The nanobody covered a surface of helices, loops and a short strand on a sucrose phosphatase-like domain-containing protein from Oceanospirillales. Every structure described here, and every gain, loss or tie, was computed rather than measured.

Target: MPATPDDDQIRYLFTDVDDTLTTDGRLLPETLAALYQLEAAGIQVVPVTGGCAGWCDQMIRLWPVAAVIGENGAFYFDRDEAGRVEYHGWDSEQTRSERQQQLLALATQALQQVPQMQLAKDQPYRLADVALDYNQDVSGISAEQRDQVLALFHQAGAQARASSIHINAWLGDYSKQAMSERLLKQKFGLNDAAIQQQVAYVGDSANDEPMFAYLQHTFGVANIRPWLPDMTHHPRHILSANGGLGFNELAQKLYPHQH

Starting nanobody: QVQLVETGGGLVQPGGSLRLSCTASGFTFRDFGMNWVRQAPGKGLEWLSGIGKGDGKPYYVDSVKGRFTISRDNAKNTLYLQMNSLQPDDTAVYFCARRSDYFFGGDLNFAYWGQGTQVTVSS

Folding the sequences together gives this model.
Amino acid sequence: MPATPDDDQIRYLFTDVDDTLTTDGRLLPETLAALYQLEAAGIQVVPVTGGCAGWCDQMIRLWPVAAVIGENGAFYFDRDEAGRVEYHGWDSEQTRSERQQQLLALATQALQQVPQMQLAKDQPYRLADVALDYNQDVSGISAEQRDQVLALFHQAGAQARASSIHINAWLGDYSKQAMSERLLKQKFGLNDAAIQQQVAYVGDSANDEPMFAYLQHTFGVANIRPWLPDMTHHPRHILSANGGLGFNELAQKLYPHQH
Amino acid sequence: QVQLVETGGGLVQPGGSLRLSCTASGFTFRDFGMNWVRQAPGKGLEWLSGIGKGDGKPYYVDSVKGRFTISRDNAKNTLYLQMNSLQPDDTAVYFCARRSDYFFGGDLNFAYWGQGTQVTVSS
């Protein structure tokens, strides 16, 4: 396999957040340091997350990143030349708000069917999607009940996906991959050939499969291994460490004149 | 409906071997990836190995690579784990596991589990 991290062609690193940048739910000091070293080496980092807009706002303000893609590709944040945070979505604010209202109505139906679930506590910080907590602050919800709720959203025409703790649902034809492609072309001005040459992606689970299918320079942190039997598109490289420590391993390969 | 039943556990001396079996029913076995997970006394769940759907590729955690071999027989709806060079710290309950029809994040998010089979390695 090509040793792309030893190649100074990589100028953009797109990364999942949970269990890729984080280790056991935390951003470690050495991982934050790695982000600054990537910035100093001229590598543009973009976190790509299902996390709420509130988390993404913190990331764009406090982390040395070029942009943040949030709520599974509903939007990205970046900074203008004056350092002010800007929002970039697919639709008007009114359309986004109306879609979220529809999703909240569906979530109300889901809660009537499975009363042990609840809206995720971060729901007030979400701009576009809805999140149902089935396994973070509540317990006793079976896989069958979770799948029942996923089917409710799918039957209504929404996209829906479960993590280990939440069901996220959204309306719209967008994805992490679609927003990543838009950002690469519109913000960074890359054509398709440059994207394949200059962009790397790192992730940890089956949720990253569309990005692995889209890009040539793809990496999994070690905790991706239990997911591989269920995936069609695999990362080209598997790093030796879990989560943020695996991210650090990749980052060191991308700035080799310092390490 | 989905049922997974493990067999083949037992007591074995250090350095010995065992072969575990998992018989599956209630779903089209060949269409799913299958996994072995263990739980040592007083410890959490540890994913050991998985095998892709169909004629899929095997995957291992580093600590068992070279000692354990996963395989499947799709005609018999059976998953296997050949365990060689067993040591006392391999003592655990071993589970066969399958993910749900919907993908989700997080480690060891299996929707369907067998009852487990005990493996004890001691002299």

Numbering ran sequentially along each chain, without an antibody scheme. At the start, binder Trp47 and Tyr59 rested on the target helix spanning Arg225 to Asp230, while binder Asp62 and Arg99 formed salt bridges with those two residues, respectively. The binder's CDR3 loop also reached the target helix bearing Arg146 and the strand at Ala162. This design served as the first lead.

Y59L+G106Y was predicted to be strongly unfavorable for binding. In the current lead, Tyr59 of CDR2 lay against target Leu228 and Pro229, and Gly106 of CDR3 grazed target Trp227. The mutant could not be placed reliably on the target, so neither edit could be singled out.

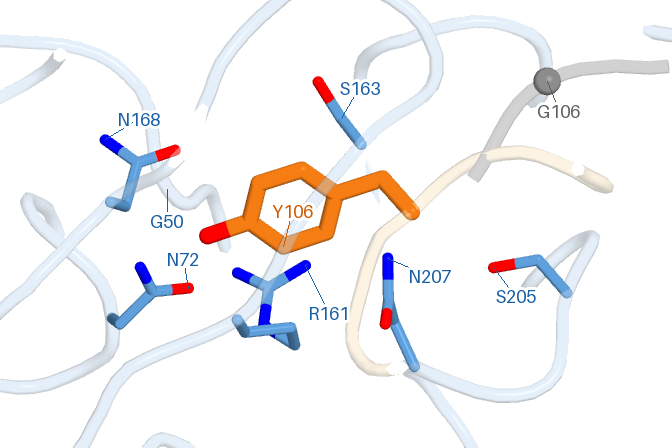
G106Y laid onto the earlier pose, with the old residue in gray, the new in orange, and target residues including Arg161, Ser163 and Asn207 in blue. Only one of the repeated predictions is pictured each time, with dashes for its possible hydrogen bonds; a bond that most other predictions lack is treated as absent in the text.

The bottom line on G33A was greatly improved predicted binding. Gly33 in CDR1 had only brushed target Pro229 and Asp230, whereas alanine packed against both. Its methyl group probably filled a small gap, outweighing some packing lost by binder Phe104 and Asn109. This mutant became the current lead.

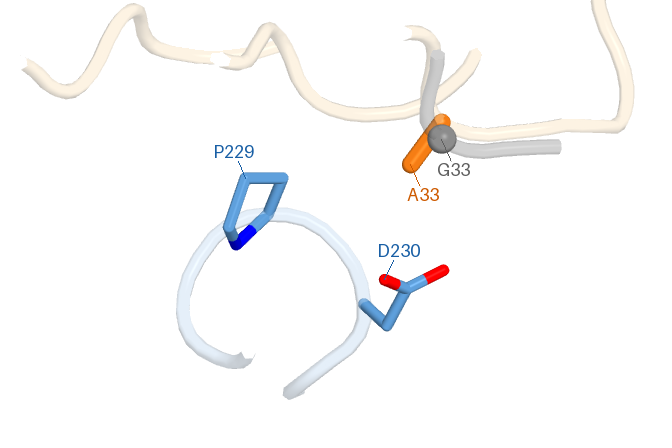
G33A beside target Pro229 and Asp230.

G106K+D107F+L108Q gave a worse binder in the prediction. In CDR3, Asp107 had rested on target Ser163 and Trp227, and Leu108 on target Arg146 and Ala162. Phe107 found no stable partner, and Lys106 and Gln108 made only glancing contacts, so the loop's lost packing was a plausible cause.

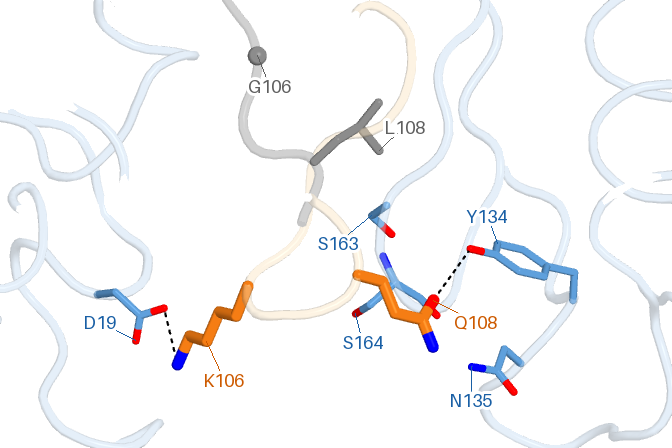
G106K and L108Q near target Asp19, Tyr134 and Ser163, with the old binder laid onto the new pose.

The modelled affinity of R99F+G105W was far lower than that of the current lead. Binder Arg99 had paired with target Asp230, packed against Trp227 and hydrogen-bonded to the Pro226 backbone, while binder Gly105 shared a backbone hydrogen bond with target Asn207. Phenylalanine lacks arginine's polar groups and tryptophan may have crowded the loop, but no dependable pose emerged to check either idea.

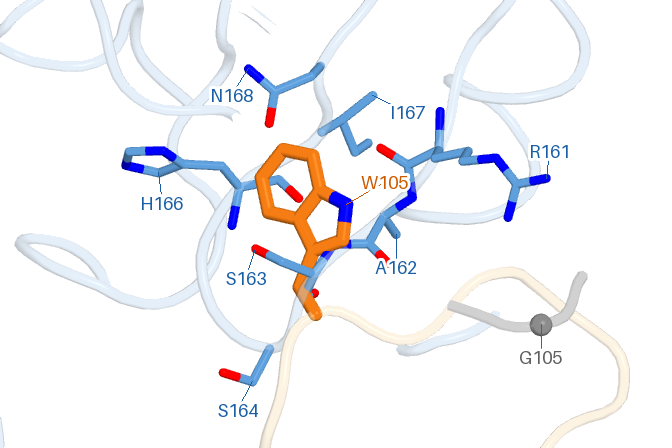
G105W laid onto the earlier pose, near target Arg161, Ala162 and Ser163.

Y102E made the nanobody bind about the same, as computed. Tyr102 in CDR3 had touched target Asp147 and Leu150. Glutamate kept the Leu150 contact, and both it and binder Phe104 gained backbone hydrogen bonds with target Ala162. The ring seemed dispensable here, but the edit was not kept.

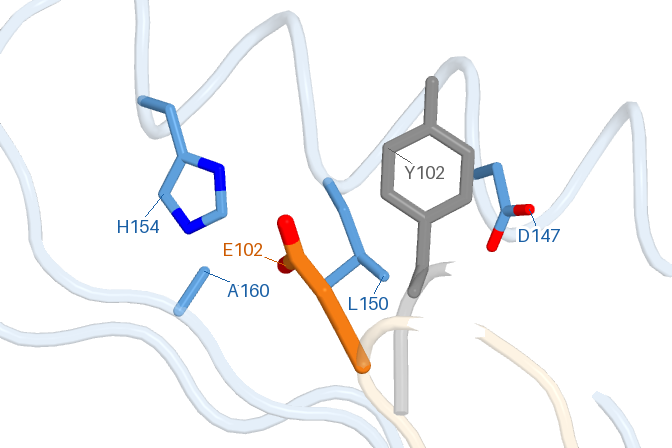
Y102E with target Asp147, Leu150 and His154.

Y59N was strongly unfavorable for predicted binding. Asparagine still touched target Leu228 and Pro229 but lost the hydrogen bond that tyrosine made to target His234 in the current lead. This single edit suggested that the position needed tyrosine's reach, its broad ring, or both.

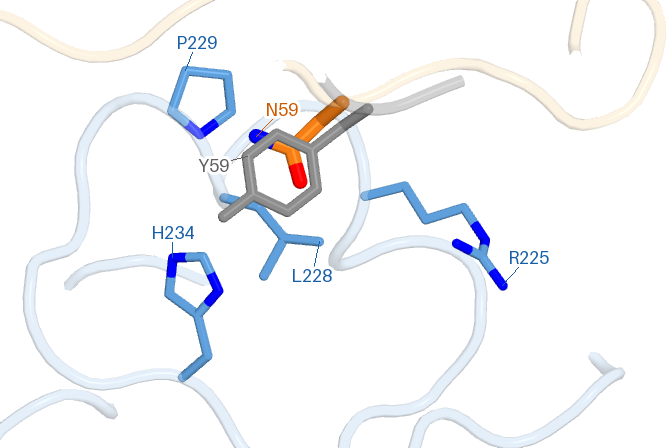
Y59N with target Leu228, Pro229 and His234.

For D101P+F103V+A111S, the upshot was improved computed binding. Binder Phe103 had contacted target Ala206, Trp227 and Asp230, whereas Val103 sat against Arg146 and Ala162. Binder Ser111 gained a hydrogen bond to target Arg146, and position 101 remained without a steady contact. CDR3 appeared to have reseated: its Tyr102 and Phe104 backbones bonded to target Ala162, and its Tyr112 to target Asp147, although other contacts, including binder Asp62's salt bridge, disappeared. All three edits were carried forward, their separate contributions unknown.

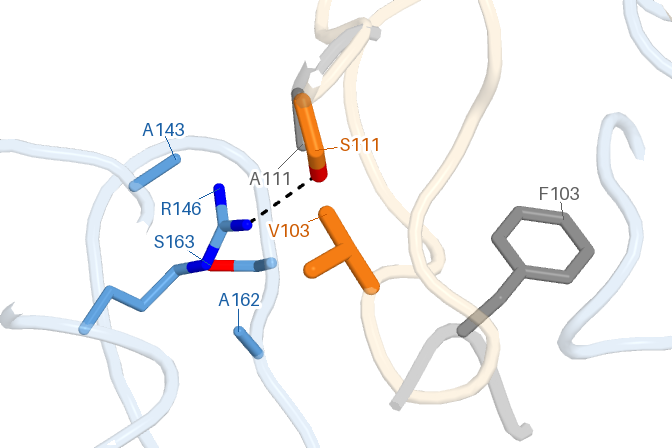
F103V and A111S near target Arg146 and Ala162, with the old binder laid onto the new pose.

K57T+D107S yielded a better predicted binder. Position 57 in CDR2 had no lasting target contact before or after. Binder Ser107 kept aspartate's contact with target Pro226 and added Asn223, while binder Tyr59 and Phe104 gained packing on target His234 and Trp227, respectively. A small, neutral residue may have fitted the helix better, though the edits were not separated. Both entered the current lead.

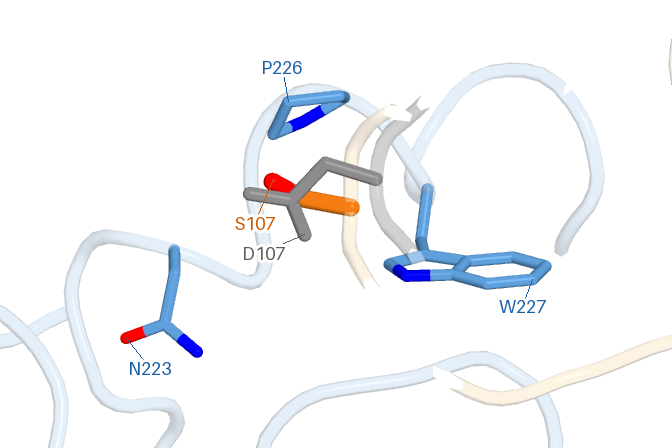
D107S with target Asn223, Pro226 and Trp227.

Compared with the current lead, R99W+F104Q had far lower computed affinity. Binder Trp99 still touched target Trp227 but lost the Asp230 salt bridge and the Pro226 hydrogen bond. Binder Gln104 gave up phenylalanine's packing on target Ala206 and Trp227 while adding hydrogen bonds, including one to target Arg161. These apparently did not repay the combined losses.

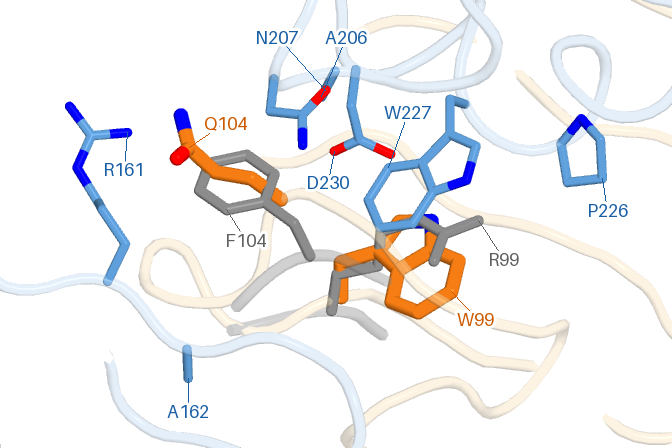
R99W and F104Q with target Arg161, Asn207, Trp227 and Asp230.

N109G+Y112S was expected to make the nanobody bind worse. In CDR3, Asn109 had leaned on target Ser164, and Tyr112 had packed against target Ala143 and hydrogen-bonded to Asp147. The smaller replacements kept none of this, probably for lack of reach, and binder Ser111 also lost its bond to target Arg146.

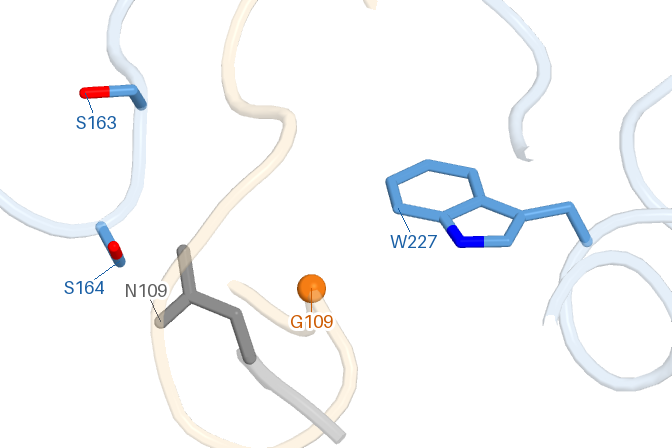
N109G with target Ser163, Ser164 and Trp227.

V103L was roughly neutral for modelled binding. Like valine, leucine lay against target Arg146 and Ala162, and it added contacts with Trp227 and Arg161. Neighboring binder Phe104 traded target Ala206 and Trp227 for Ala162 and Ser163, so gains and losses may have cancelled. Valine stayed.

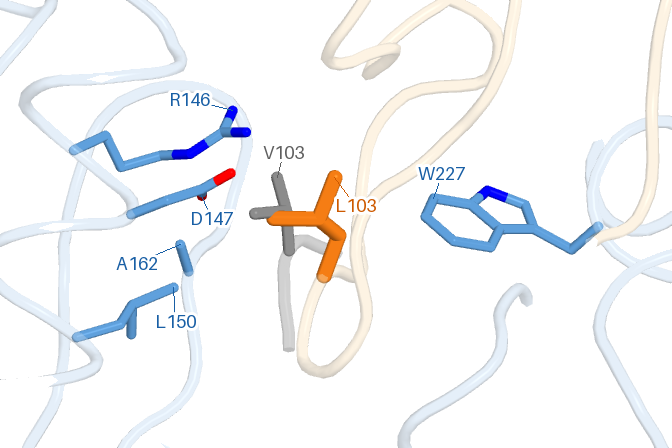
V103L with target Arg146, Ala162 and Trp227.

The result for R99Q+Y102D+V103I was much poorer predicted binding. Binder Gln99 touched target Asp230 without arginine's salt bridge, and Ile103 exchanged target Ala162 for Ser163. Binder Asp102 lost tyrosine's contacts with target His154 and Ala162 and brought a like charge near Asp147. Repulsion may have contributed, although glutamate at 102 had been tolerated in an earlier lead.

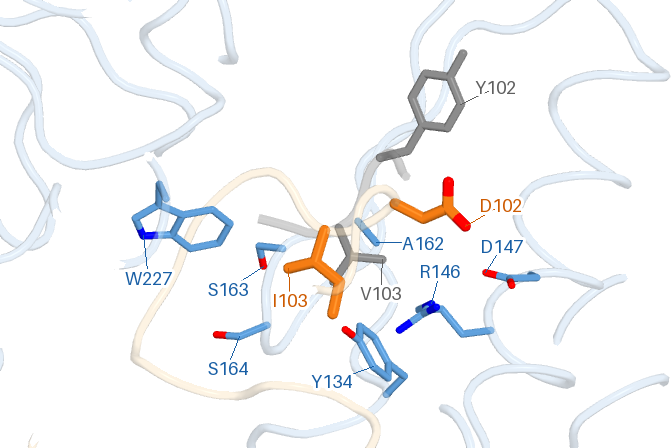
Y102D and V103I with target Arg146, Asp147 and Ala162.

V103I+F104L+N109Q produced a far worse binder by computation. Binder Ile103 lost contact with target Ala162, Leu104 with target Trp227, and Gln109 with target Ser164. As with glutamine, extra backbone hydrogen bonds at position 104 did not rescue the mutant, hinting that packing mattered more, though no one edit could be blamed.

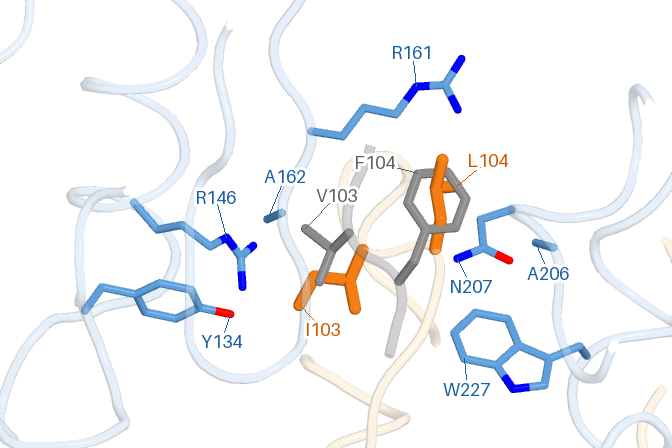
V103I and F104L with target Arg146, Arg161, Ala206 and Trp227.

The predicted affinity of V103G fell below that of the current lead. Valine had packed against target Arg146 and Ala162, while glycine merely skimmed Leu150 and Ala162. Removing the side chain probably left a gap and may have loosened the loop.

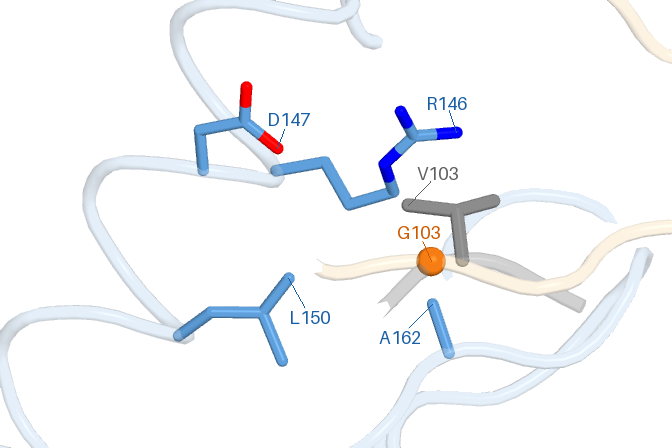
V103G with target Arg146, Leu150 and Ala162.

A33V left the nanobody's modelled binding essentially unchanged. Valine covered target Pro229 and Asp230 as alanine had, while binder Arg99 lost its packing against the latter. The site seemed to accept the extra bulk without benefit, and alanine was retained.

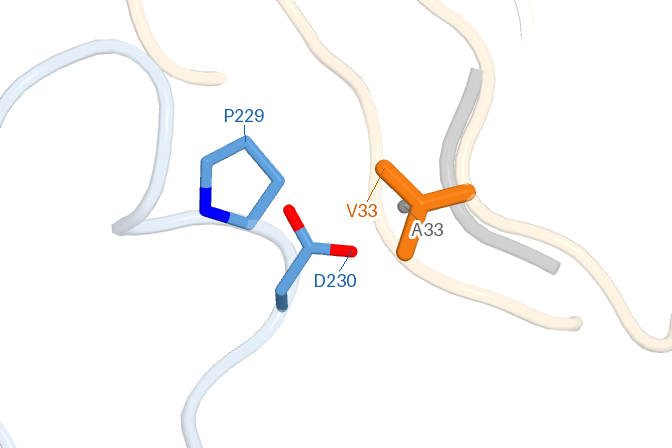
A33V with target Pro229 and Asp230.

R99S+S100E was computed to be highly unfavorable for binding. Binder Ser99 offered only a hydrogen bond to target Asp230 in place of arginine's network. Binder Ser100 had hydrogen-bonded to target Arg146 and Asp147, whereas glutamate put a negative charge beside that aspartate. Lost attraction and new repulsion could both have contributed.

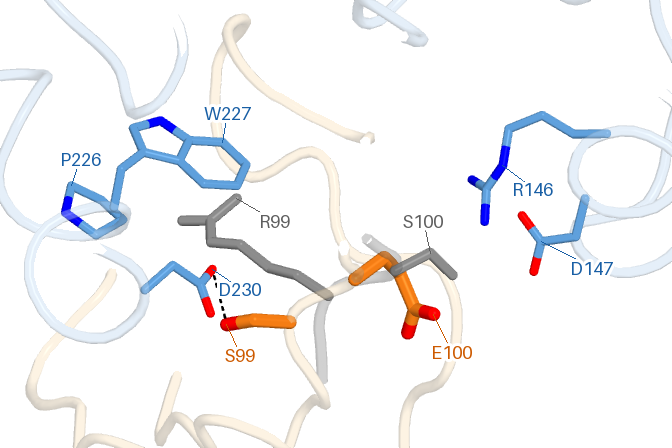
R99S and S100E with target Arg146, Asp147 and Asp230.

Y102W+G105L came down to poorer predicted binding. Binder Trp102 kept tyrosine's contacts with target His154 and Ala162 and added Leu150. Binder Leu105 pressed against target Ser163 and Asn207, where glycine had only grazed Ser164 and Trp227. The contacts did not explain the decline.

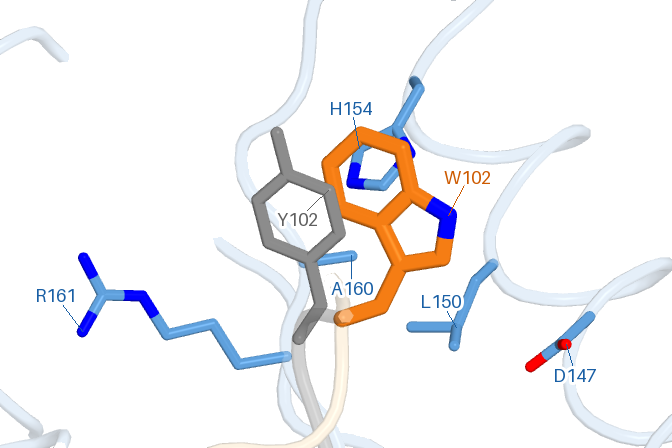
Y102W with target Asp147, Leu150 and His154.

The best design overall was G33A+K57T+D101P+F103V+D107S+A111S, which had a confidently modelled interface and was predicted to bind far better than the start.

Final nanobody: QVQLVETGGGLVQPGGSLRLSCTASGFTFRDFAMNWVRQAPGKGLEWLSGIGKGDGTPYYVDSVKGRFTISRDNAKNTLYLQMNSLQPDDTAVYFCARRSPYVFGGSLNFSYWGQGTQVTVSS

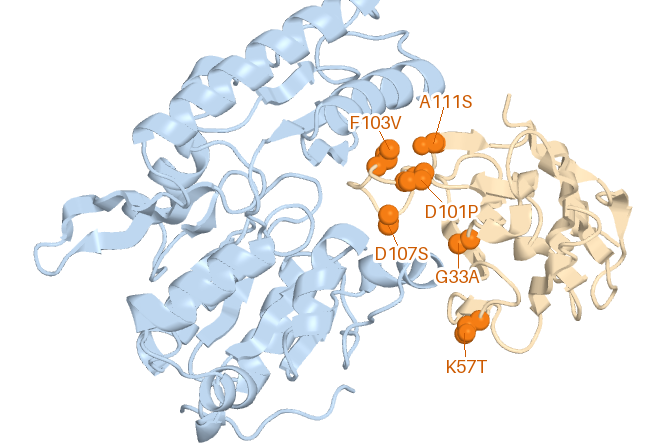
The whole final complex, with the target in pale blue, the binder in pale orange and side chains that differ from the start as orange spheres.

Around the target helix ending at Asp230, the predictions favored a binder with alanine or valine rather than glycine at 33, tyrosine at 59, and arginine at 99 to combine a salt bridge, a hydrogen bond and packing. Every mutant lacking Arg99 fared far worse, although each carried other edits. Binder Trp47, never varied, and a small Ser107 completed this patch.

Across the target's Arg146 helix and Ala162 strand, they favored valine or leucine at binder position 103, with the neighboring backbone bonded to the strand, while position 102 seemed more tolerant. Combined edits gave less direct support for an aromatic Phe104 and Tyr112, and for polar Ser100, Asn109 and Ser111 in the binder. The predictions argued against bulky replacements for binder Gly105 and Gly106, an acid at 100 facing target Asp147, and trading aromatic packing for extra hydrogen bonds.